Designing a nanobody against a TusA family sulfurtransferase

The target is a sulfurtransferase TusA family protein from Oceanirhabdus: MIQVDARGLACPQPIMKARDIIAENPQEFEIIVDTGAPKTNVPRFIKRSGYKVELIEKEDEVTIIARR

The starting nanobody, numbered sequentially along its chain, is: QVQLVESGGGLVQAGDSLRLSCAASGRTSSVLAMAWFRQAPGKEREFVAAIDSLFGETYYADSVRGRFTISKDNAKNTVNLRMNSLKSEDTAIYYCAASLRYRYDGYYTVEDFAYWGQGTQVTVSS

Co-folded model of the target and the binder:
Amino acid sequence: MIQVDARGLACPQPIMKARDIIAENPQEFEIIVDTGAPKTNVPRFIKRSGYKVELIEKEDEVTIIARR
Amino acid sequence: QVQLVESGGGLVQAGDSLRLSCAASGRTSSVLAMAWFRQAPGKEREFVAAIDSLFGETYYADSVRGRFTISKDNAKNTVNLRMNSLKSEDTAIYYCAASLRYRYDGYYTVEDFAYWGQGTQVTVSS
């Protein structure tokens, strides 16, 4: 499963990383983001791209799990 | 840590309406979903309704769909449950719960919720 760390990146880099993963048409992947704006923007983008998302927030990071 | 305090329970007649509130405090920004569960005497705690903080999606148990409405006031960090057309089988202790998980399909279980309130009693007499 593809797993990508997008923490510490400025807008729009976390969304661009998710876009790059999705371009490879994976059935599932994980991306880790910070708890600020990426926490809502990245999963919204992934969901709009046709994936079912689950999020787990722990400490100051959010793991987004995407499946189709 | 997240603290949850329920209010609004009481004794009502069948067919009445009642509004429950759950005030959240502490590290509420980490909460991805809030829900109501209920437990009648001698029964297991059961899911009633949930609302997520990402998309505002709401989910209801079949037994309450069309009668109960869950809503969230983000400015006050409160979640409300408006219960209409109450029945005697709605009698239970109602618990507010908060989760650090988001589930796309709304199939939350008790295990998904890390924080719980102390509960508020709702009694519906016929």

All structures and outcomes are computed rather than measured, with each effect judged by comparing predicted interfaces.

Problem: The starting nanobody is the first reference, the best design so far. What does S to T at position 29, in CDR1, do?

Solution: Predicted binding is essentially unchanged, so the reference stays. Both residues hydrogen bond to target K39 through their backbone, which plausibly makes the added methyl group unimportant.

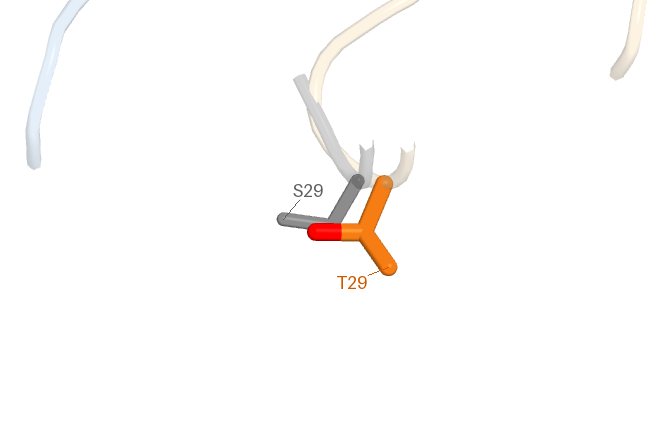
S to T at position 29, with no target residue near enough to draw; close-ups show old side chains in gray, new ones in orange and target residues in blue. Here and below, any dashes link polar atoms that lie close in one sampled model; a bond that most other predictions lack is treated as absent in the text.

Problem: How does a design fare with L to R at position 32 (CDR1) and Y to V at position 102 (CDR3)?

Solution: It is a poorer predicted binder and is dropped. Binder L32 rests against target L55, while binder Y102 lies against target V53 and L55 and shares a backbone hydrogen bond with L55. The mutant cannot be placed reliably. Adding charge or removing a ring at this hydrophobic patch could each be responsible.

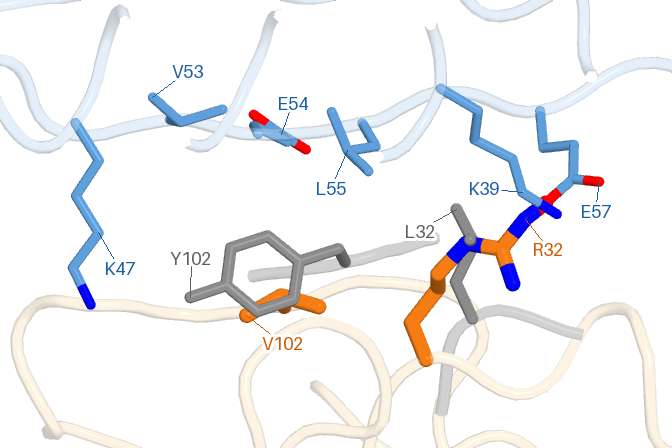
L to R at position 32 and Y to V at position 102, with target K39, V53, L55 and E57.

Problem: What follows from F to E at position 55, in CDR2?

Solution: The result is a predicted loss, and the reference holds. Binder F55 leans on R44 and K47 of the target's helix. Glutamate might seem to suit these positive residues, but its complex is uncertain, suggesting that the ring's fit against their long carbon chains matters more.

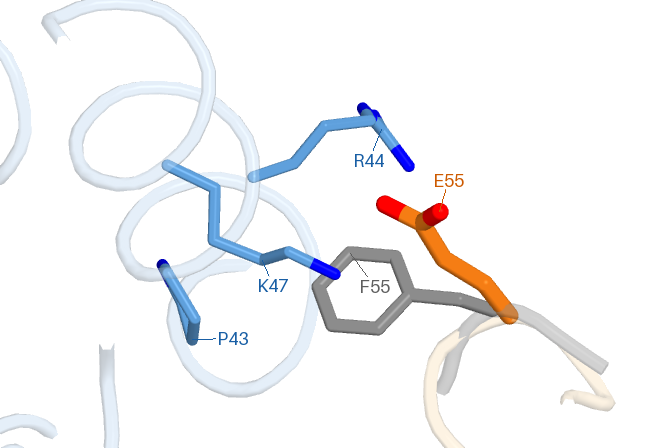
F to E at position 55, with target P43, R44 and K47.

Problem: What is the effect of L to I at position 54, in CDR2?

Solution: Predicted binding is stronger, and this design becomes the reference. Leucine touches only target L55. Isoleucine also reaches target K39, T40 and P43, and its backbone hydrogen bonds to R44. Binder L32 gains contact with target E57, and binder F55 with target P43. Branching nearer the backbone apparently fits the helix better.

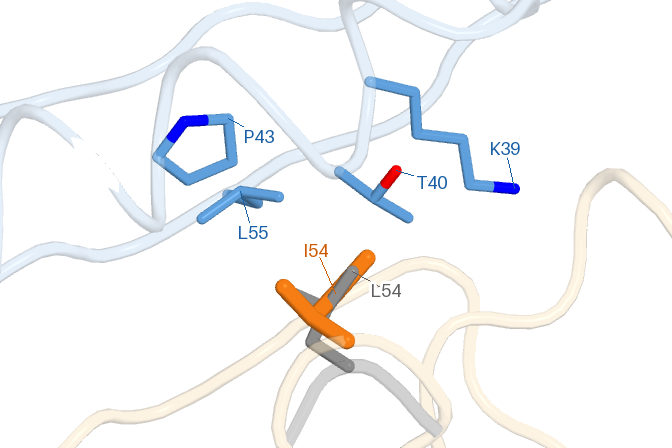
L to I at position 54, with target K39, T40, P43 and L55.

Problem: What happens with L to F at position 32 and R to A at position 101, in CDR3?

Solution: Predicted binding is much weaker, so neither mutation is kept. In the reference, binder L32 meets target L55, I56 and E57, and binder R101 lies along target I56. No dependable arrangement emerges for the mutant. The ring may crowd the target's strand, or alanine may leave I56 uncovered.

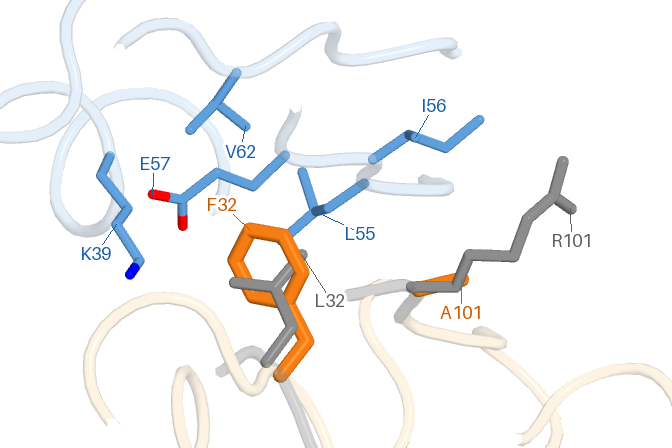
L to F at position 32 and R to A at position 101, with target L55, I56 and E57.

Problem: Within CDR3, what comes of L to G at position 100 with Y to W at position 102?

Solution: The pair is computed to be highly unfavorable and is discarded. Binder L100 and Y102 form backbone hydrogen bonds with target E57 and L55, aligning CDR3 along the target's strand. The mutant's placement is unresolved. Flexible glycine or bulky tryptophan could disturb that pairing.

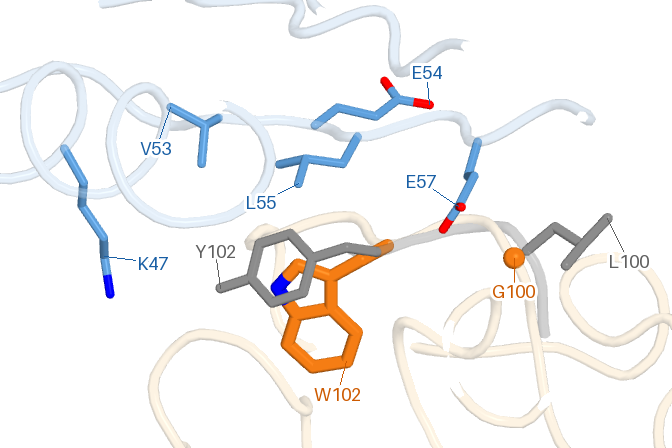
L to G at position 100 and Y to W at position 102, with target V53, L55 and E57.

Problem: How does S to D at position 29 perform together with L to R at position 100?

Solution: This is a predicted gain, and both mutations enter the reference. Binder D29 keeps the backbone bond to target K39. Binder R100 keeps the backbone bond to target E57 and now also rests against it. Each new charge complements its target partner, which may help, but no salt bridge appears and neither mutation is tested alone.

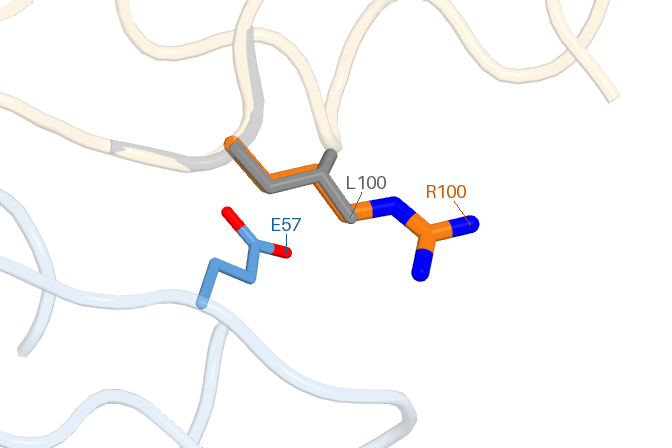
L to R at position 100, with target E57.

Problem: What results from L to S at position 32 and R to Q at position 100?

Solution: The design is expected to be a far weaker binder and is set aside. In this reference, binder L32 touches target K39, L55 and E57, and binder R100 adjoins target E57. The mutant's position is uncertain. Serine gives up hydrophobic bulk and glutamine gives up charge, and their effects cannot be separated.

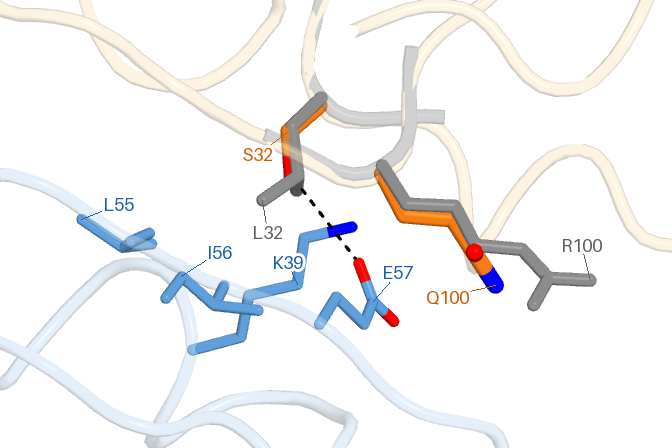
L to S at position 32 and R to Q at position 100, with target K39, L55, I56 and E57.

Problem: What does V to T at position 31, in CDR1, do?

Solution: The mutation is computed to be favorable and joins the reference. Valine has no consistent target contact, and threonine only grazes target K39 and E57. Elsewhere, binder L32 picks up target I56, binder I54 picks up target T40, and binder Y104 forms a backbone hydrogen bond to target E54. A hydroxyl may suit these charged surroundings and help neighboring loops settle.

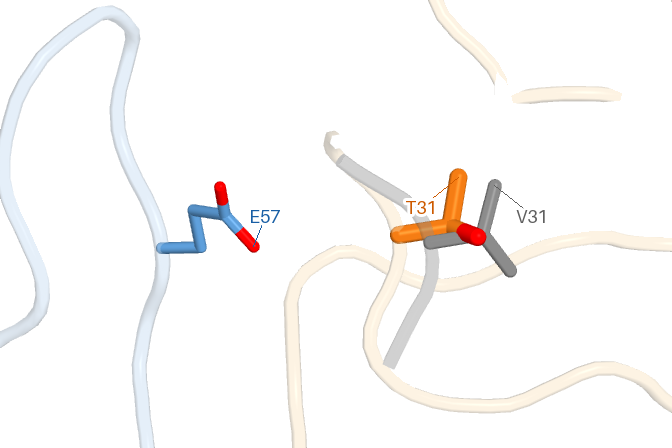
V to T at position 31, with target E57.

Problem: How does a design with S to W at position 30 (CDR1) and F to D at position 55 compare?

Solution: It shows a large predicted loss and goes no further. Binder S30 just brushes target K39 and E57, whereas binder F55 nestles among target P43, R44, K47 and V53. The mutant has no trustworthy placement. Replacing the ring with an acid echoes the glutamate result, though tryptophan's bulk may also contribute.

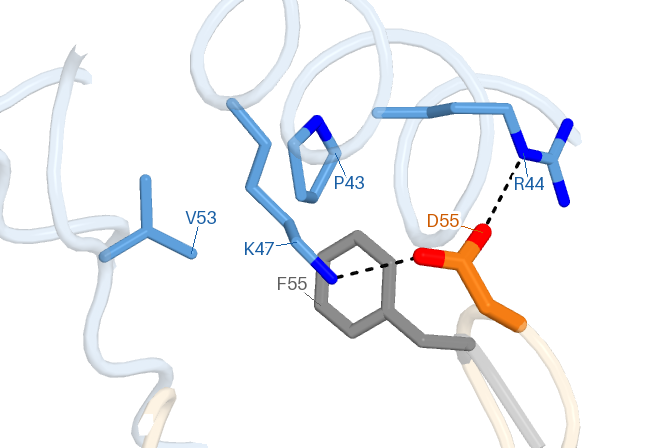
F to D at position 55, with target P43, R44, K47 and V53.

Problem: What is the effect of T to I at position 31?

Solution: Predicted binding is weaker, so threonine stays. Isoleucine loses the faint contact with target K39 and E57, and the contacts that binder L32, I54 and Y104 gained with threonine disappear. With both valine and isoleucine trailing, polarity seems useful here.

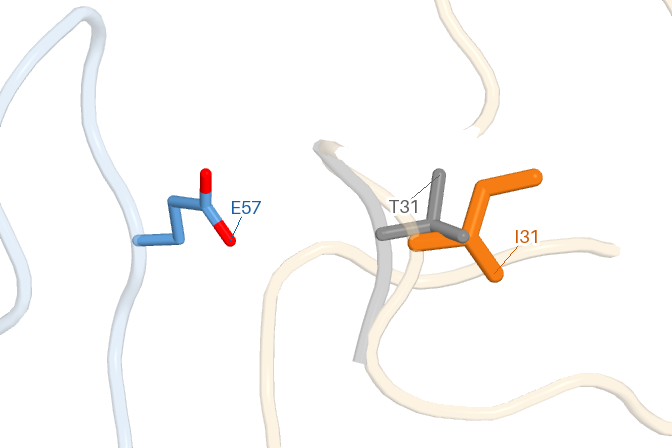
T to I at position 31, with target E57.

Problem: What follows from Y to W at position 104, in CDR3?

Solution: Predicted binding is about level, and the reference is retained. Either ring lies against target K52. Tryptophan loses the backbone bond to target E54, and binder R103 is less snug against E54, so the contacts do not fully explain the tie.

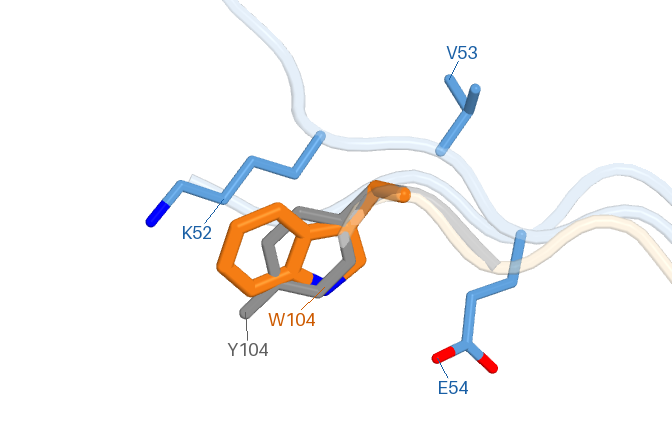
Y to W at position 104, with target K52, V53 and E54.

Problem: What happens with D to Q at position 29?

Solution: There is no appreciable predicted change, and aspartate remains. Glutamine preserves the backbone bond to target K39, as serine and threonine do, suggesting that negative charge is dispensable here.

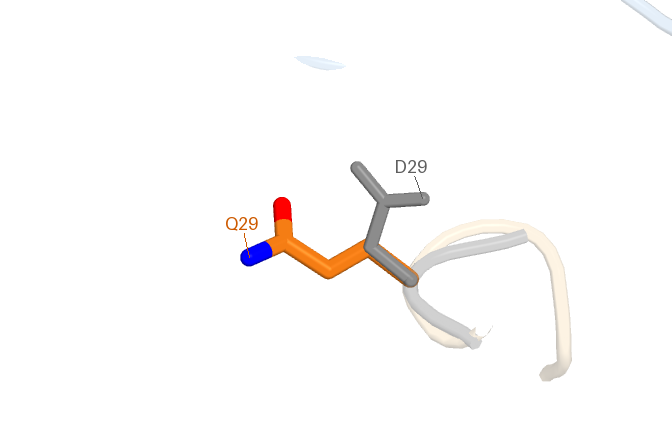
D to Q at position 29, with no target residue near enough to draw.

Problem: In CDR3, what comes of R to F at position 103 with Y to S at position 104?

Solution: The design is a much poorer predicted binder and is dropped. Phenylalanine still touches target E54 but cannot form arginine's salt bridge. Serine stays against target K52 and trades the backbone bond to E54 for hydrogen bonds with the backbone of target V53. Binder Y102 gains a hydrogen bond to target K47, while binder L32 loses target I56. The missing salt bridge is a plausible cause, but this pair cannot isolate it.

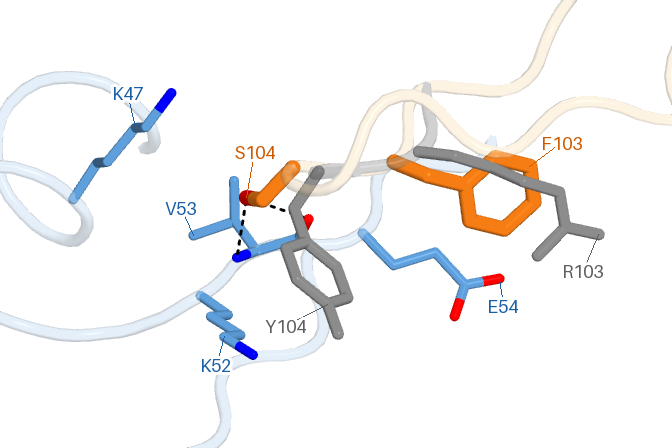
R to F at position 103 and Y to S at position 104, with target K47, K52, V53 and E54.

Problem: What does R to E at position 103 do?

Solution: It is computed to be strongly unfavorable, so arginine stays. The salt bridge to target E54 gives way to neighboring negative charges, which probably repel. Binder Y104 also loses its backbone bond to E54.

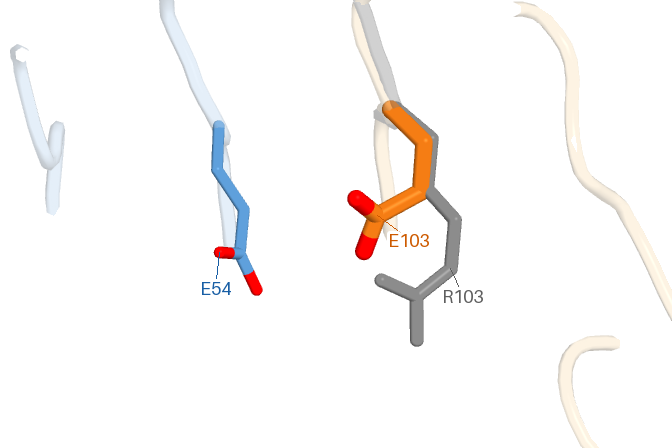
R to E at position 103, with target E54.

Problem: How does I to V at position 54 fare?

Solution: This design is expected to be a weaker binder and is not adopted. Valine keeps the backbone bond to target R44 and the contact with L55, but no longer reaches K39, T40 or P43. Binder L32 also loses target I56. Since leucine trails too, the site appears to need both isoleucine's branching and its length.

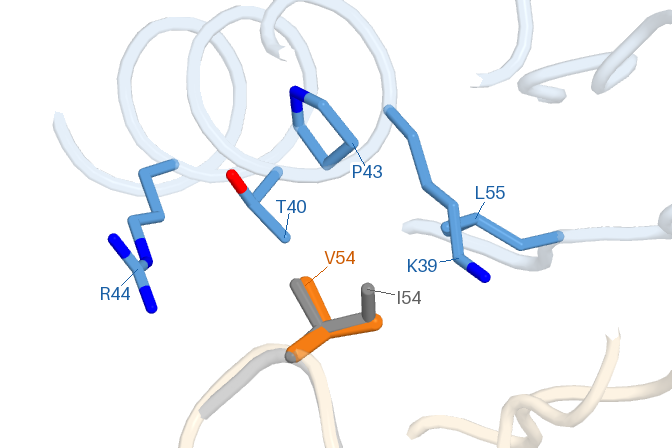
I to V at position 54, with target K39, T40, P43, R44 and L55.

Problem: What results from R to Y at position 103?

Solution: A large predicted loss leaves the reference in place. Tyrosine rests against target E54 without a salt bridge, and the backbone bond of binder Y104 shifts from target E54 to V53. Even an uncharged replacement costs heavily, implying that the positive charge itself matters.

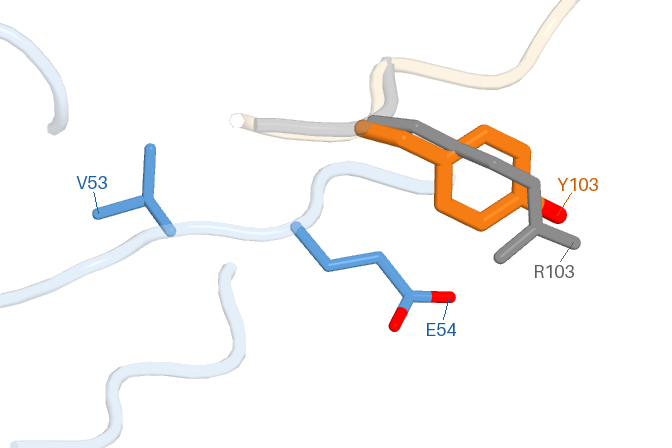
R to Y at position 103, with target V53 and E54.

Problem: What is the effect of F to Y at position 55?

Solution: Predicted binding is far weaker, and phenylalanine is kept. Tyrosine hydrogen bonds to the backbone of target T40 but gives up the fit among P43, R44, K47 and V53. Binder I54 loses target K39, R44 and L55. New hydrogen bonds from binder Y102 to target K47 and binder Y104 to target V53 do not compensate. The added hydroxyl seems to displace CDR2.

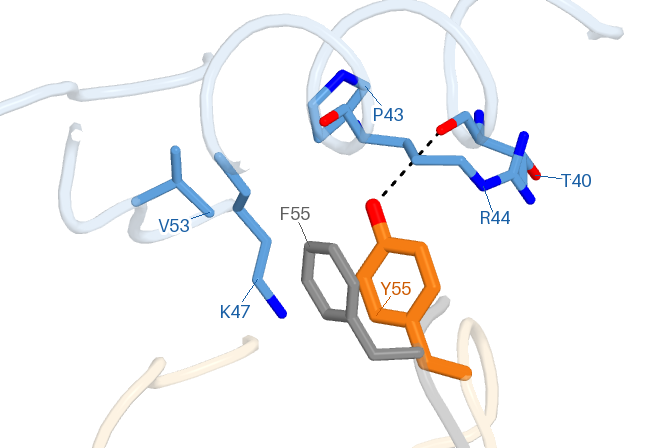
F to Y at position 55, with target T40, P43, R44, K47 and V53.

The best design carries S to D at position 29, V to T at position 31, L to I at position 54 and L to R at position 100. It is a far better predicted binder than the start, with a confidently modelled interface: QVQLVESGGGLVQAGDSLRLSCAASGRTDSTLAMAWFRQAPGKEREFVAAIDSIFGETYYADSVRGRFTISKDNAKNTVNLRMNSLKSEDTAIYYCAASRRYRYDGYYTVEDFAYWGQGTQVTVSS

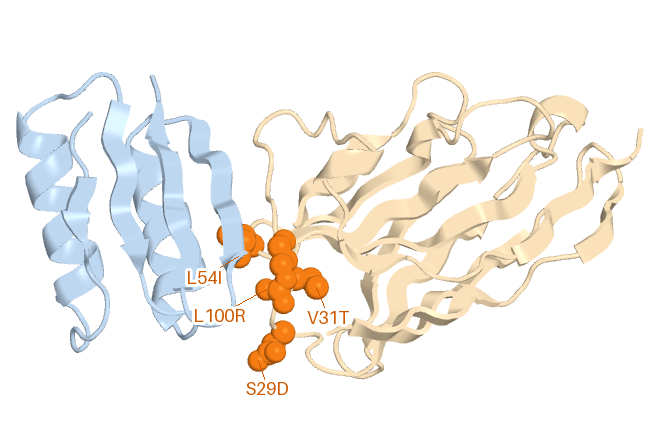
The final complex, with the target pale blue, the binder pale orange and the side chains that differ from the start as orange spheres.

Along the target's strand, the predictions favor a CDR3 that pairs through the backbone at positions 100 and 102 and places arginine at 103 opposite target E54. Binder L32, R100, R101 and Y102 cover this strand and look worth keeping, though they are only ever changed in paired mutations. Position 104 accepts tyrosine or tryptophan beside target K52.

Against the helix, the predictions favor the hydrophobic shapes of binder I54 and F55. In CDR1, they prefer small, polar threonine at 31 and tolerate several polar residues at 29. They disfavor acidic or aromatic residues at 103, an acid or an added hydroxyl at 55, leucine or valine at 54, and hydrophobic residues at 31.